The starting design was a 114-residue nanobody directed against an HU family DNA-binding protein from Streptomyces. No binder described here was made or assayed; all structures and binding effects are computed predictions.

Target sequence: MAIIARINDRLNTTLLGETVAIELSVSNEEGARAVRAVFDVITRAVVSGHTVAITNFGTWVPVDRLVRTVRNPITGEPVSIPARQELTFRMSPRLRELVAAKNPAAATIRKHPKTKTAA

Starting nanobody: DVQLQESGGGLVQAGGSLRLSCAASGSSTSFRAAGWWRQAPGKEREFVARIDGFGVIKLADSVKGRFTISIDSAENTLALQMNRLKPEDTAVYYCFAHRGGRYWGQGTQVTVSS

Backbone model:
């Protein structure tokens, strides 16, 4: 029986909130509120058409698909495709490196202090 | 339901070493995180070390390079190896664990004499 339960393959909202609570040394209720607050703010920003960029993690980008005219491939007649809004996510270069490294102990998006030069 | 018990504290001269252990008993002994805090006389309890369910270890800056936190799989206990002890490490050391709530041990006294 292991004293530390390993996190399984899926980290749902509840487990994310617990993990945040541990990291911040706060209650599980406070951890859950923090997670919800972050994603609620991100949601409102992207719904409003704003980009949300998190240094060393990635960027949520709302994308407006404009009205465009294409040709019906059977009749040859013009067809109008209506505008719509979509959301994409782009990983930062740092996040790509972290995922490839597969080392949770070194996985952070925080800036590292400059390393002092030896003697 | 869950009880934590520290052991391994004591009196040691500066520069010496001690190894603390924490055992869990009760209805569930599998935690999301576990670690150590300490409280020196007249001070607030301060963080020392933690290991979590990802296997990520965090140490307070004041103990980095001197203390090591680990899981002893043979005894299924949390351990804190304390090397190069200093008088300022004198404190009551508390084991803690997190699962749906935070659990604390009773504490073990560590005294480092100069």
């Amino acid at each position: 029986m292991a004293i530390i339960a390993r996190i399984n393959d899926r980290l749902n909202t509840t487990l994310l909130g617990e993990t945040v609570a541990i990291e911040l040394s706060v209650s599980n209720e406070e951890g859950a509120r923090a997670v919800r607050a972050v994603f609620d703010v991100i949601t409102r920003a992207v719904v409003s058409g704003h980009t949300v960029a998190i240094t060393n993690f990635g960027t949520w980008v709302p994308v407006d698909r404009l009205v465009r005219t294409v040709r019906n491939p059977i009749t040859g007649e013009p067809v109008s495709i209506p505008a719509r809004q979509e959301l994409t996510f782009r990983m930062s270069p740092r996040l790509r490196e972290l995922v490839a490294a597969k080392n949770p102990a070194a996985a952070t998006i925080r800036k590292h202090p400059k390393t002092k030069t030896a003697a | 339901d869950v009880q934590l018990q520290e052991s391994g504290g004591g009196l040691v001269q500066a520069g010496g070493s001690l190894r603390l252990s924490c055992a869990a008993s009760g209805s569930s002994t599998s935690f999301r995180a576990a670690g150590w805090w300490r409280q020196a006389p007249g001070k607030e309890r301060e963080f020392v070390a933690r290991i979590d369910g990802f296997g990520v270890i965090k140490l307070a800056d004041s103990v980095k390079g001197r203390f090591t936190i680990s899981i002893d799989s043979a005894e299924n206990t949390l351990a804190l190896q304390m090397n190069r002890l200093k008088p300022e490490d004198t404190a009551v050391y508390y084991c803690f664990a997190h699962r749906g709530g935070r659990y604390w041990g009773q504490g073990t006294q560590v005294t480092v004499s100069s």

Residues are numbered sequentially along each chain, without an antibody numbering scheme.

The nanobody engaged the target's N-terminal segment and a nearby helix. Its Ser30, Phe31, Gly53 and framework Asn76 hydrogen-bonded to the target backbone between Met1 and Ile7, and Phe54 lay against target Ile7. On the helix, binder Arg32 and Arg50 formed salt bridges with target Glu18 and Glu23, respectively, while binder Ala33, Arg50 and His98 gathered around target Ile22.

## Step 1: His98Tyr

The predicted effect of His98Tyr on binding was essentially null. In CDR3, the histidine had rested against target Ile22. The tyrosine variant could not be placed reliably, so its contacts offered no explanation. The starting design was retained.

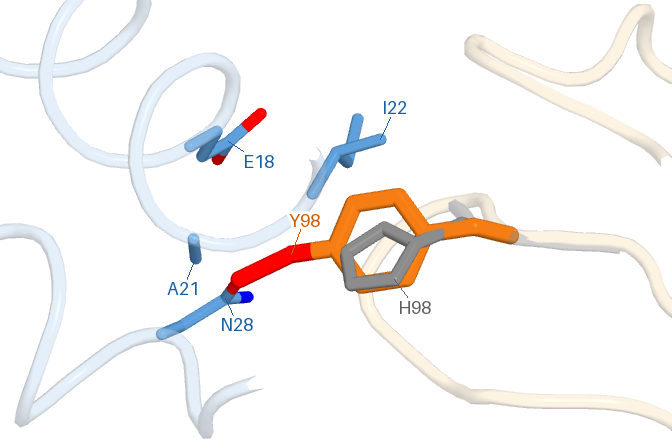
His98Tyr near target Glu18, Ala21, Ile22 and Asn28, with the old side chain in gray, the new one in orange and target residues in blue. Dashes in these pictures mark polar contacts in a single prediction; a bond that most other predictions lack is treated as absent in the text.

## Step 2: Phe54Trp

The Phe54Trp variant was a stronger predicted binder than the starting design. At this CDR2 position, phenylalanine had packed against target Ile7 alone, whereas tryptophan also reached Leu11, Thr19 and Pro104. The larger ring probably covered this mostly nonpolar patch more fully, outweighing losses that included the salt bridge from binder Arg32 and the backbone hydrogen bond from Gly53. Trp54 was carried forward.

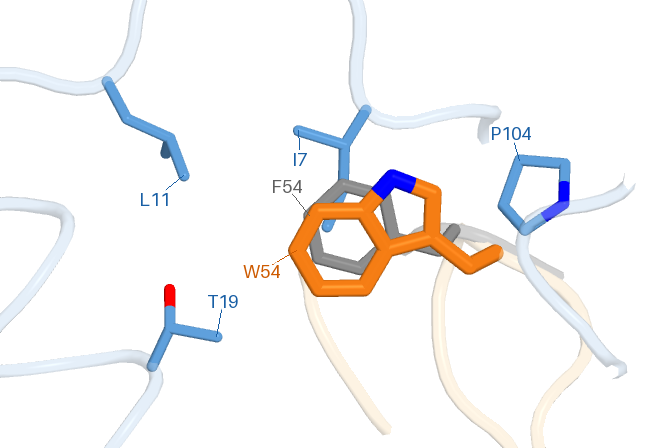
Phe54Trp with target Ile7, Leu11, Thr19 and Pro104.

## Step 3: Trp54Phe/Arg102Glu

Taken together, Trp54Phe/Arg102Glu appeared to disfavor binding in the model, relative to the best design so far. The pair removed the tryptophan and reversed the charge of a CDR3 arginine that had hydrogen-bonded to the backbone of target Val26. No dependable pose emerged, and the two effects could not be separated. Neither mutation was kept.

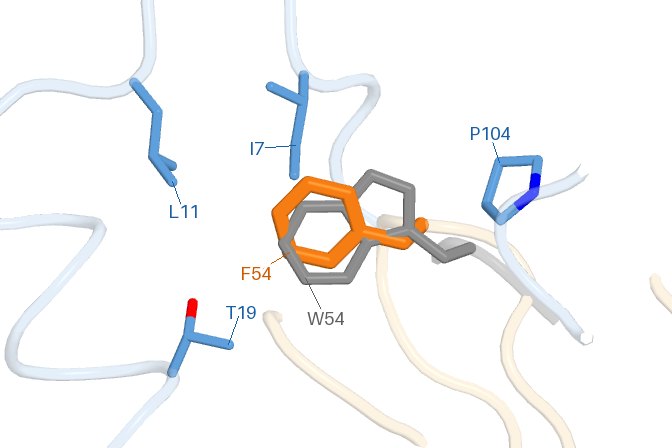
Trp54Phe with target Ile7, Leu11, Thr19 and Pro104.

## Step 4: Gly55Tyr

The computed result for Gly55Tyr was a probable loss in affinity. The CDR2 glycine had only grazed target Ala105. Tyrosine packed against target Arg6, while binder Ala34 lost its packing with target Ile4. The loop may have needed glycine's conformational freedom more than an added contact, and Gly55 was retained.

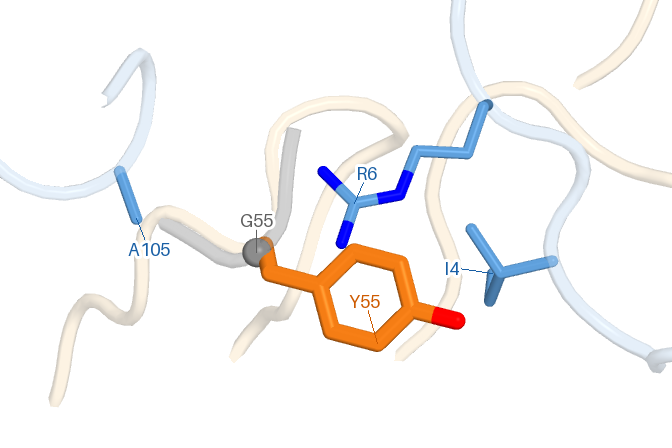
Gly55Tyr with target Ile4, Arg6 and Ala105.

## Step 5: Ala34Val/Gly53Leu

Carrying Ala34Val/Gly53Leu, the binder was about unchanged in predicted binding. Leucine packed against target Ile7, which glycine had only skimmed, but valine merely brushed target Ile3 and Ile4, where alanine had packed against Ile4. Binder Arg32 regained its salt bridge, Trp54 lost target Thr19, and binder Asp52 approached the like-charged target Glu23. Gains and losses may have cancelled, and the pair was not adopted.

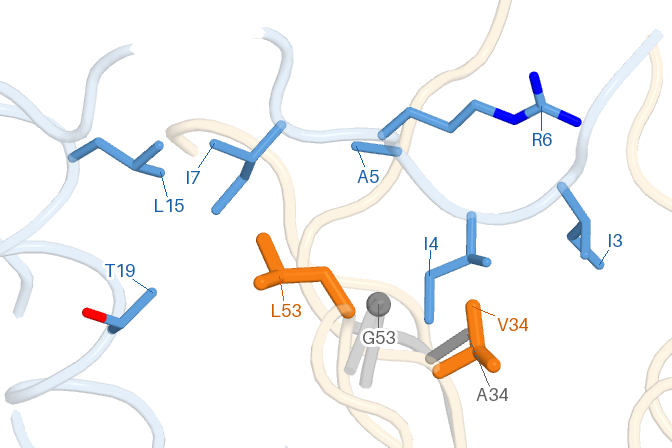
Ala34Val/Gly53Leu with target Ile3, Ile4, Ile7, Leu15 and Thr19.

## Step 6: Arg32Tyr/Gly53Leu

The predicted effect of Arg32Tyr/Gly53Leu on binding was favorable. In CDR1, arginine had packed against target Leu15; tyrosine spanned Ala5, Leu15 and Glu18, bridging the N-terminal segment and the helix. Leu53 contacted target Ile7 and took over Thr19 from Trp54. Binder Trp54 and Gly100 gained backbone hydrogen bonds to target Ala105 and Glu18, respectively, although Asp52 again neared target Glu23.

Broader nonpolar coverage plausibly explained the gain. The contrast with step 5 suggested a role for tyrosine, but neither mutation was tried alone. Both were carried forward.

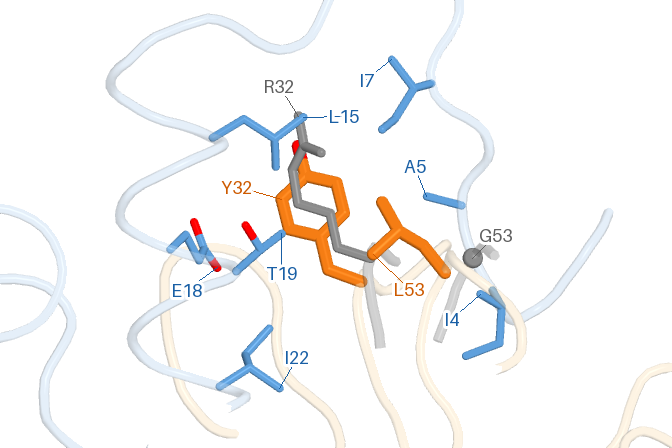
Arg32Tyr/Gly53Leu with target Ala5, Ile7, Leu15, Glu18 and Thr19.

## Step 7: Tyr32Lys/Leu53Gly/Trp54Phe

The Tyr32Lys/Leu53Gly/Trp54Phe variant was a much weaker predicted binder than the best design so far. It replaced three side chains that together had covered target Ala5, Ile7, Leu11, Leu15 and their neighbors. Its position on the target was uncertain, but the loss of so much nonpolar packing was a likely cause. It was discarded.

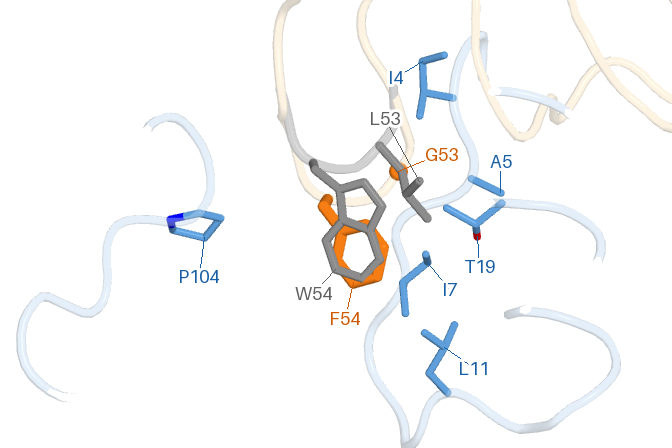
Leu53Gly/Trp54Phe with target Ile7, Leu11, Thr19 and Pro104.

## Step 8: His98Arg

Taken on its own, His98Arg appeared to favor binding in the model. Histidine had packed only against target Ile22. Arginine kept that contact, added Ala21, and hydrogen-bonded to Asn28 and the Val26 backbone; binder Arg50 also gained a hydrogen bond to target Ser25. Arginine's long stem and polar tip seemed well matched to a site where a nonpolar helix face gave way to a loop. Arg98 was carried forward.

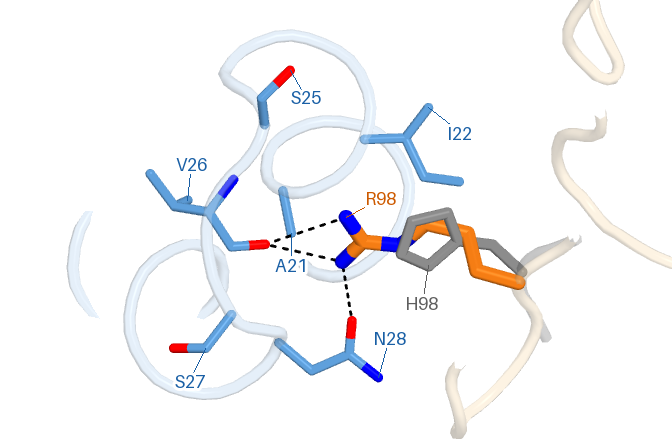
His98Arg with target Ala21, Ile22, Val26 and Asn28.

## Step 9: Phe31Pro/Trp54Phe

For Phe31Pro/Trp54Phe, the calculations pointed to a probable loss in affinity. Pro31 kept the backbone hydrogen bond to target Ala5 but lost the one to Ile3. Phe54 preserved the tryptophan's contacts and added target Thr19, which binder Leu53 relinquished. Binder Ser30 and Asn76 also lost hydrogen bonds to the target's N-terminal backbone. Weakened pairing with that segment was a plausible cause, and both mutations were dropped.

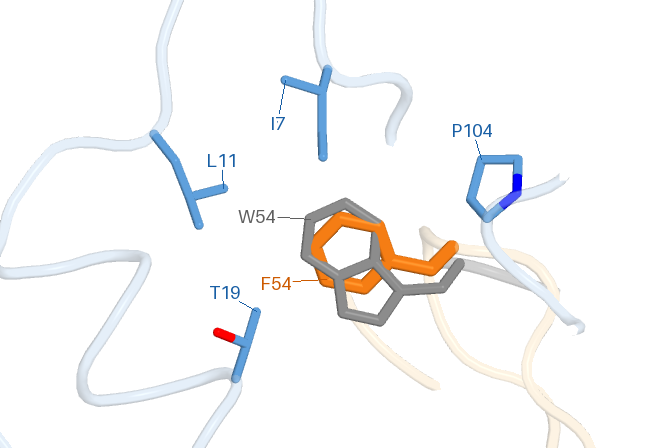
Trp54Phe with target Ile7, Leu11, Thr19 and Pro104.

## Step 10: Phe31Pro

Carrying Phe31Pro alone, the binder was impaired in predicted binding relative to the best design so far. Proline still packed against target Ile3 but, lacking an amide hydrogen, could not donate a backbone hydrogen bond to it. Binder Ser30 also lost its bond to target Ala5. New packing against target Met1 and Ala2 apparently did not compensate, so proline could have accounted for the loss in step 9. Phe31 stayed.

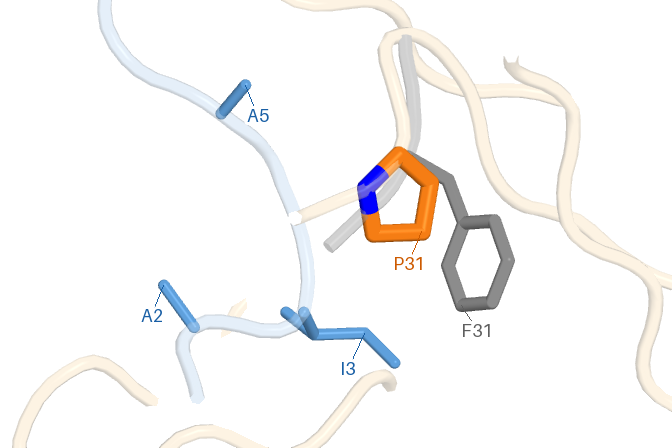
Phe31Pro with target Ala2, Ile3 and Ala5.

## Step 11: Arg99Asn

The predicted effect of Arg99Asn on binding was strongly unfavorable. This CDR3 arginine had made only glancing contact with target Ala5 and Glu18, as asparagine did with Glu18 and Asn28, so direct contacts did not explain the size of the loss. However, binder Arg98 lost target Ala21, and binder Ser30 and Gly100 lost hydrogen bonds to target Ala5 and Glu18, respectively. Arg99 may have supported the loop or offset the charge of Glu18, and it was retained.

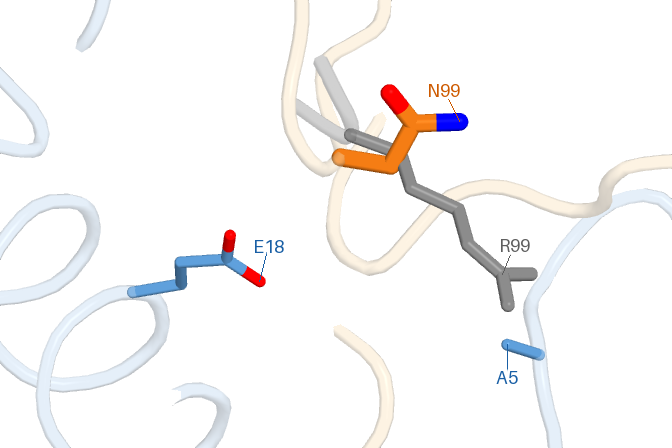
Arg99Asn with target Ala5 and Glu18.

## Step 12: Arg50Lys/Leu59Ile/Arg98Ile

The Arg50Lys/Leu59Ile/Arg98Ile variant was a weaker predicted binder than the best design so far. In CDR2, Lys50 kept the hydrogen bond to target Ser25 and added one to the Ile22 backbone, while Ile59 gave up a marginal contact with target Thr115. Ile98 packed only against target Ile22, forfeiting Ala21 and the hydrogen bonds to Val26 and Asn28. That loss was the likeliest cause, though it was not isolated. None of the three was kept.

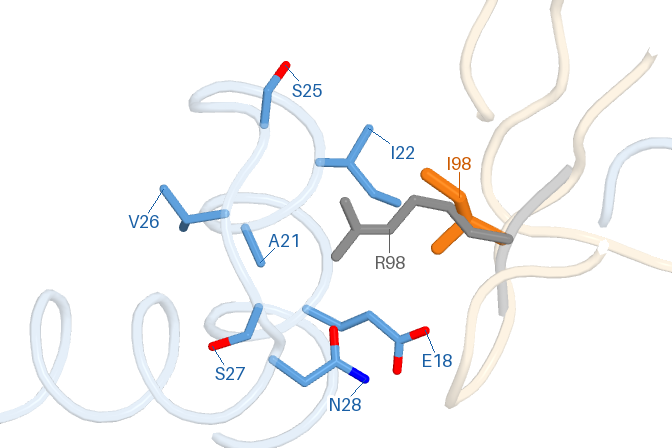
Arg98Ile with target Ala21, Ile22, Val26 and Asn28.

## Step 13: Phe31Tyr

Taken on its own, Phe31Tyr appeared binding-neutral in the model. Like phenylalanine, tyrosine packed against target Ile3 and formed backbone hydrogen bonds with Ile3 and Ala5. The added hydroxyl found no target partner, consistent with a position that relied mainly on its backbone. Phe31 remained.

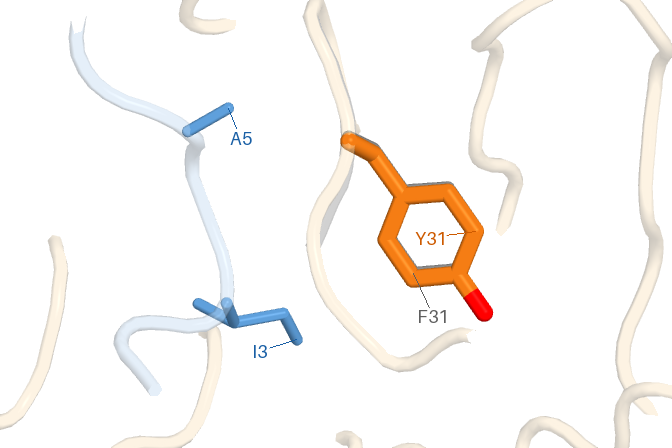
Phe31Tyr with target Ile3 and Ala5.

## Step 14: Thr29Ser/Ala34Val/Arg102Ser

The computed result for Thr29Ser/Ala34Val/Arg102Ser was a probable gain in affinity. Ser29, like threonine, only skirted the target's first three residues, and Ser102 gave up the hydrogen bond to target Val26. Val34 packed against target Ile3 and Ile4, where alanine had by now only grazed Ile4. This nonpolar filling may have helped, but valine had not packed well in step 5, and no single mutation could be credited. All three were carried forward.

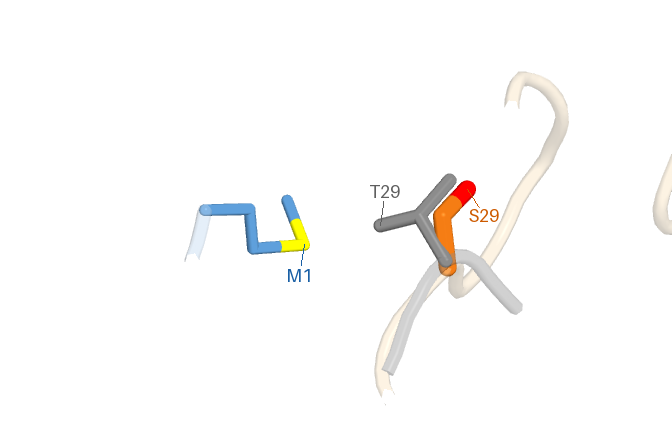
Thr29Ser with target Met1.

## Step 15: Arg50Met

Carrying Arg50Met, the binder was essentially unchanged in predicted binding. In the best design so far, Arg50 lay only loosely against target Ile22, Glu23 and Ser25. Methionine packed against Ile22, and binder Lys58 gained a hydrogen bond to the backbone of target Glu23. The position seemed tolerant of either a charged or a nonpolar long side chain. Arg50 was kept.

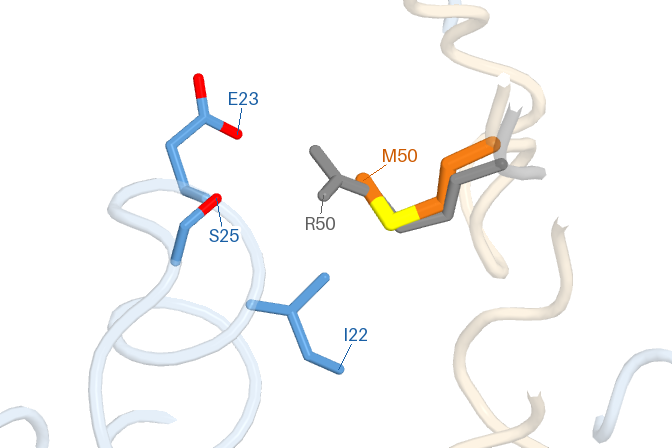
Arg50Met with target Ile22, Glu23 and Ser25.

## Step 16: Ser29Thr/Trp54Phe/Arg98His

The predicted effect of Ser29Thr/Trp54Phe/Arg98His on binding was strongly unfavorable. Position 29 remained peripheral. Phe54 held target Ile7 and Leu11 but lost Pro104 and the backbone bond to Ala105; His98 held target Ile22 and Asn28 but lost Ala21 and the bond to Val26. A restored salt bridge between binder Arg50 and target Glu23 did not rescue the variant. The loss agreed with steps 2 and 8, and the reversions were rejected.

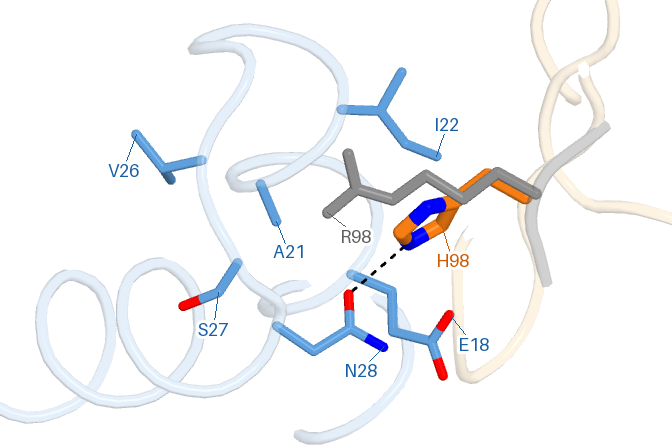
Arg98His with target Ala21, Ile22, Val26 and Asn28.

## Final design and target preferences

The best design overall came from step 14 and carried Thr29Ser/Arg32Tyr/Ala34Val/Gly53Leu/Phe54Trp/His98Arg/Arg102Ser. It was predicted to bind far better than the starting design, with moderate confidence in the modelled interface.

Final nanobody: DVQLQESGGGLVQAGGSLRLSCAASGSSSSFYAVGWWRQAPGKEREFVARIDLWGVIKLADSVKGRFTISIDSAENTLALQMNRLKPEDTAVYYCFARRGGSYWGQGTQVTVSS

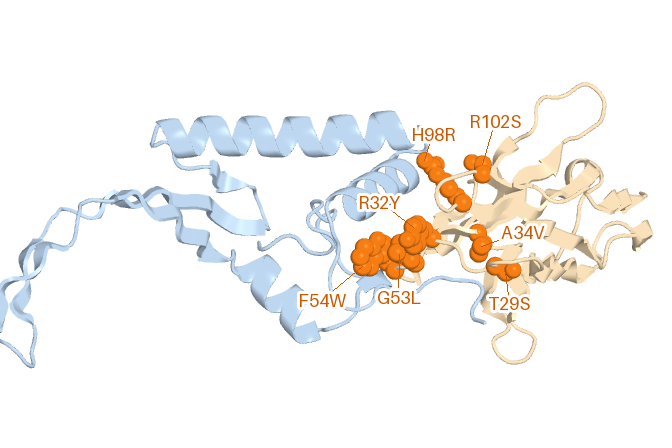
The whole final complex, with the target in pale blue, the binder in pale orange and side chains that differ from the start as orange spheres.

The predictions favored a binder that paired with the target's N-terminal backbone through Ser30, Phe31 and Asn76, with either phenylalanine or tyrosine at position 31. Around that anchor they favored large nonpolar surfaces, most clearly Trp54 against target Ile7, Leu11 and Pro104. Support for Tyr32 over target Ala5 and Leu15, Leu53 against Ile7 and Thr19, and Val34 beside Ile3 and Ile4 came only from combined mutations. At the end of the target helix, they favored the reach and hydrogen-bond donors of Arg98, with Arg99 retained beside it.

The starting salt bridges appeared dispensable, and removing the like-charge approach of binder Asp52 to target Glu23 was never tried directly. The predictions argued against proline at binder position 31, tyrosine in place of Gly55, asparagine in place of Arg99, and smaller side chains at positions 54 and 98.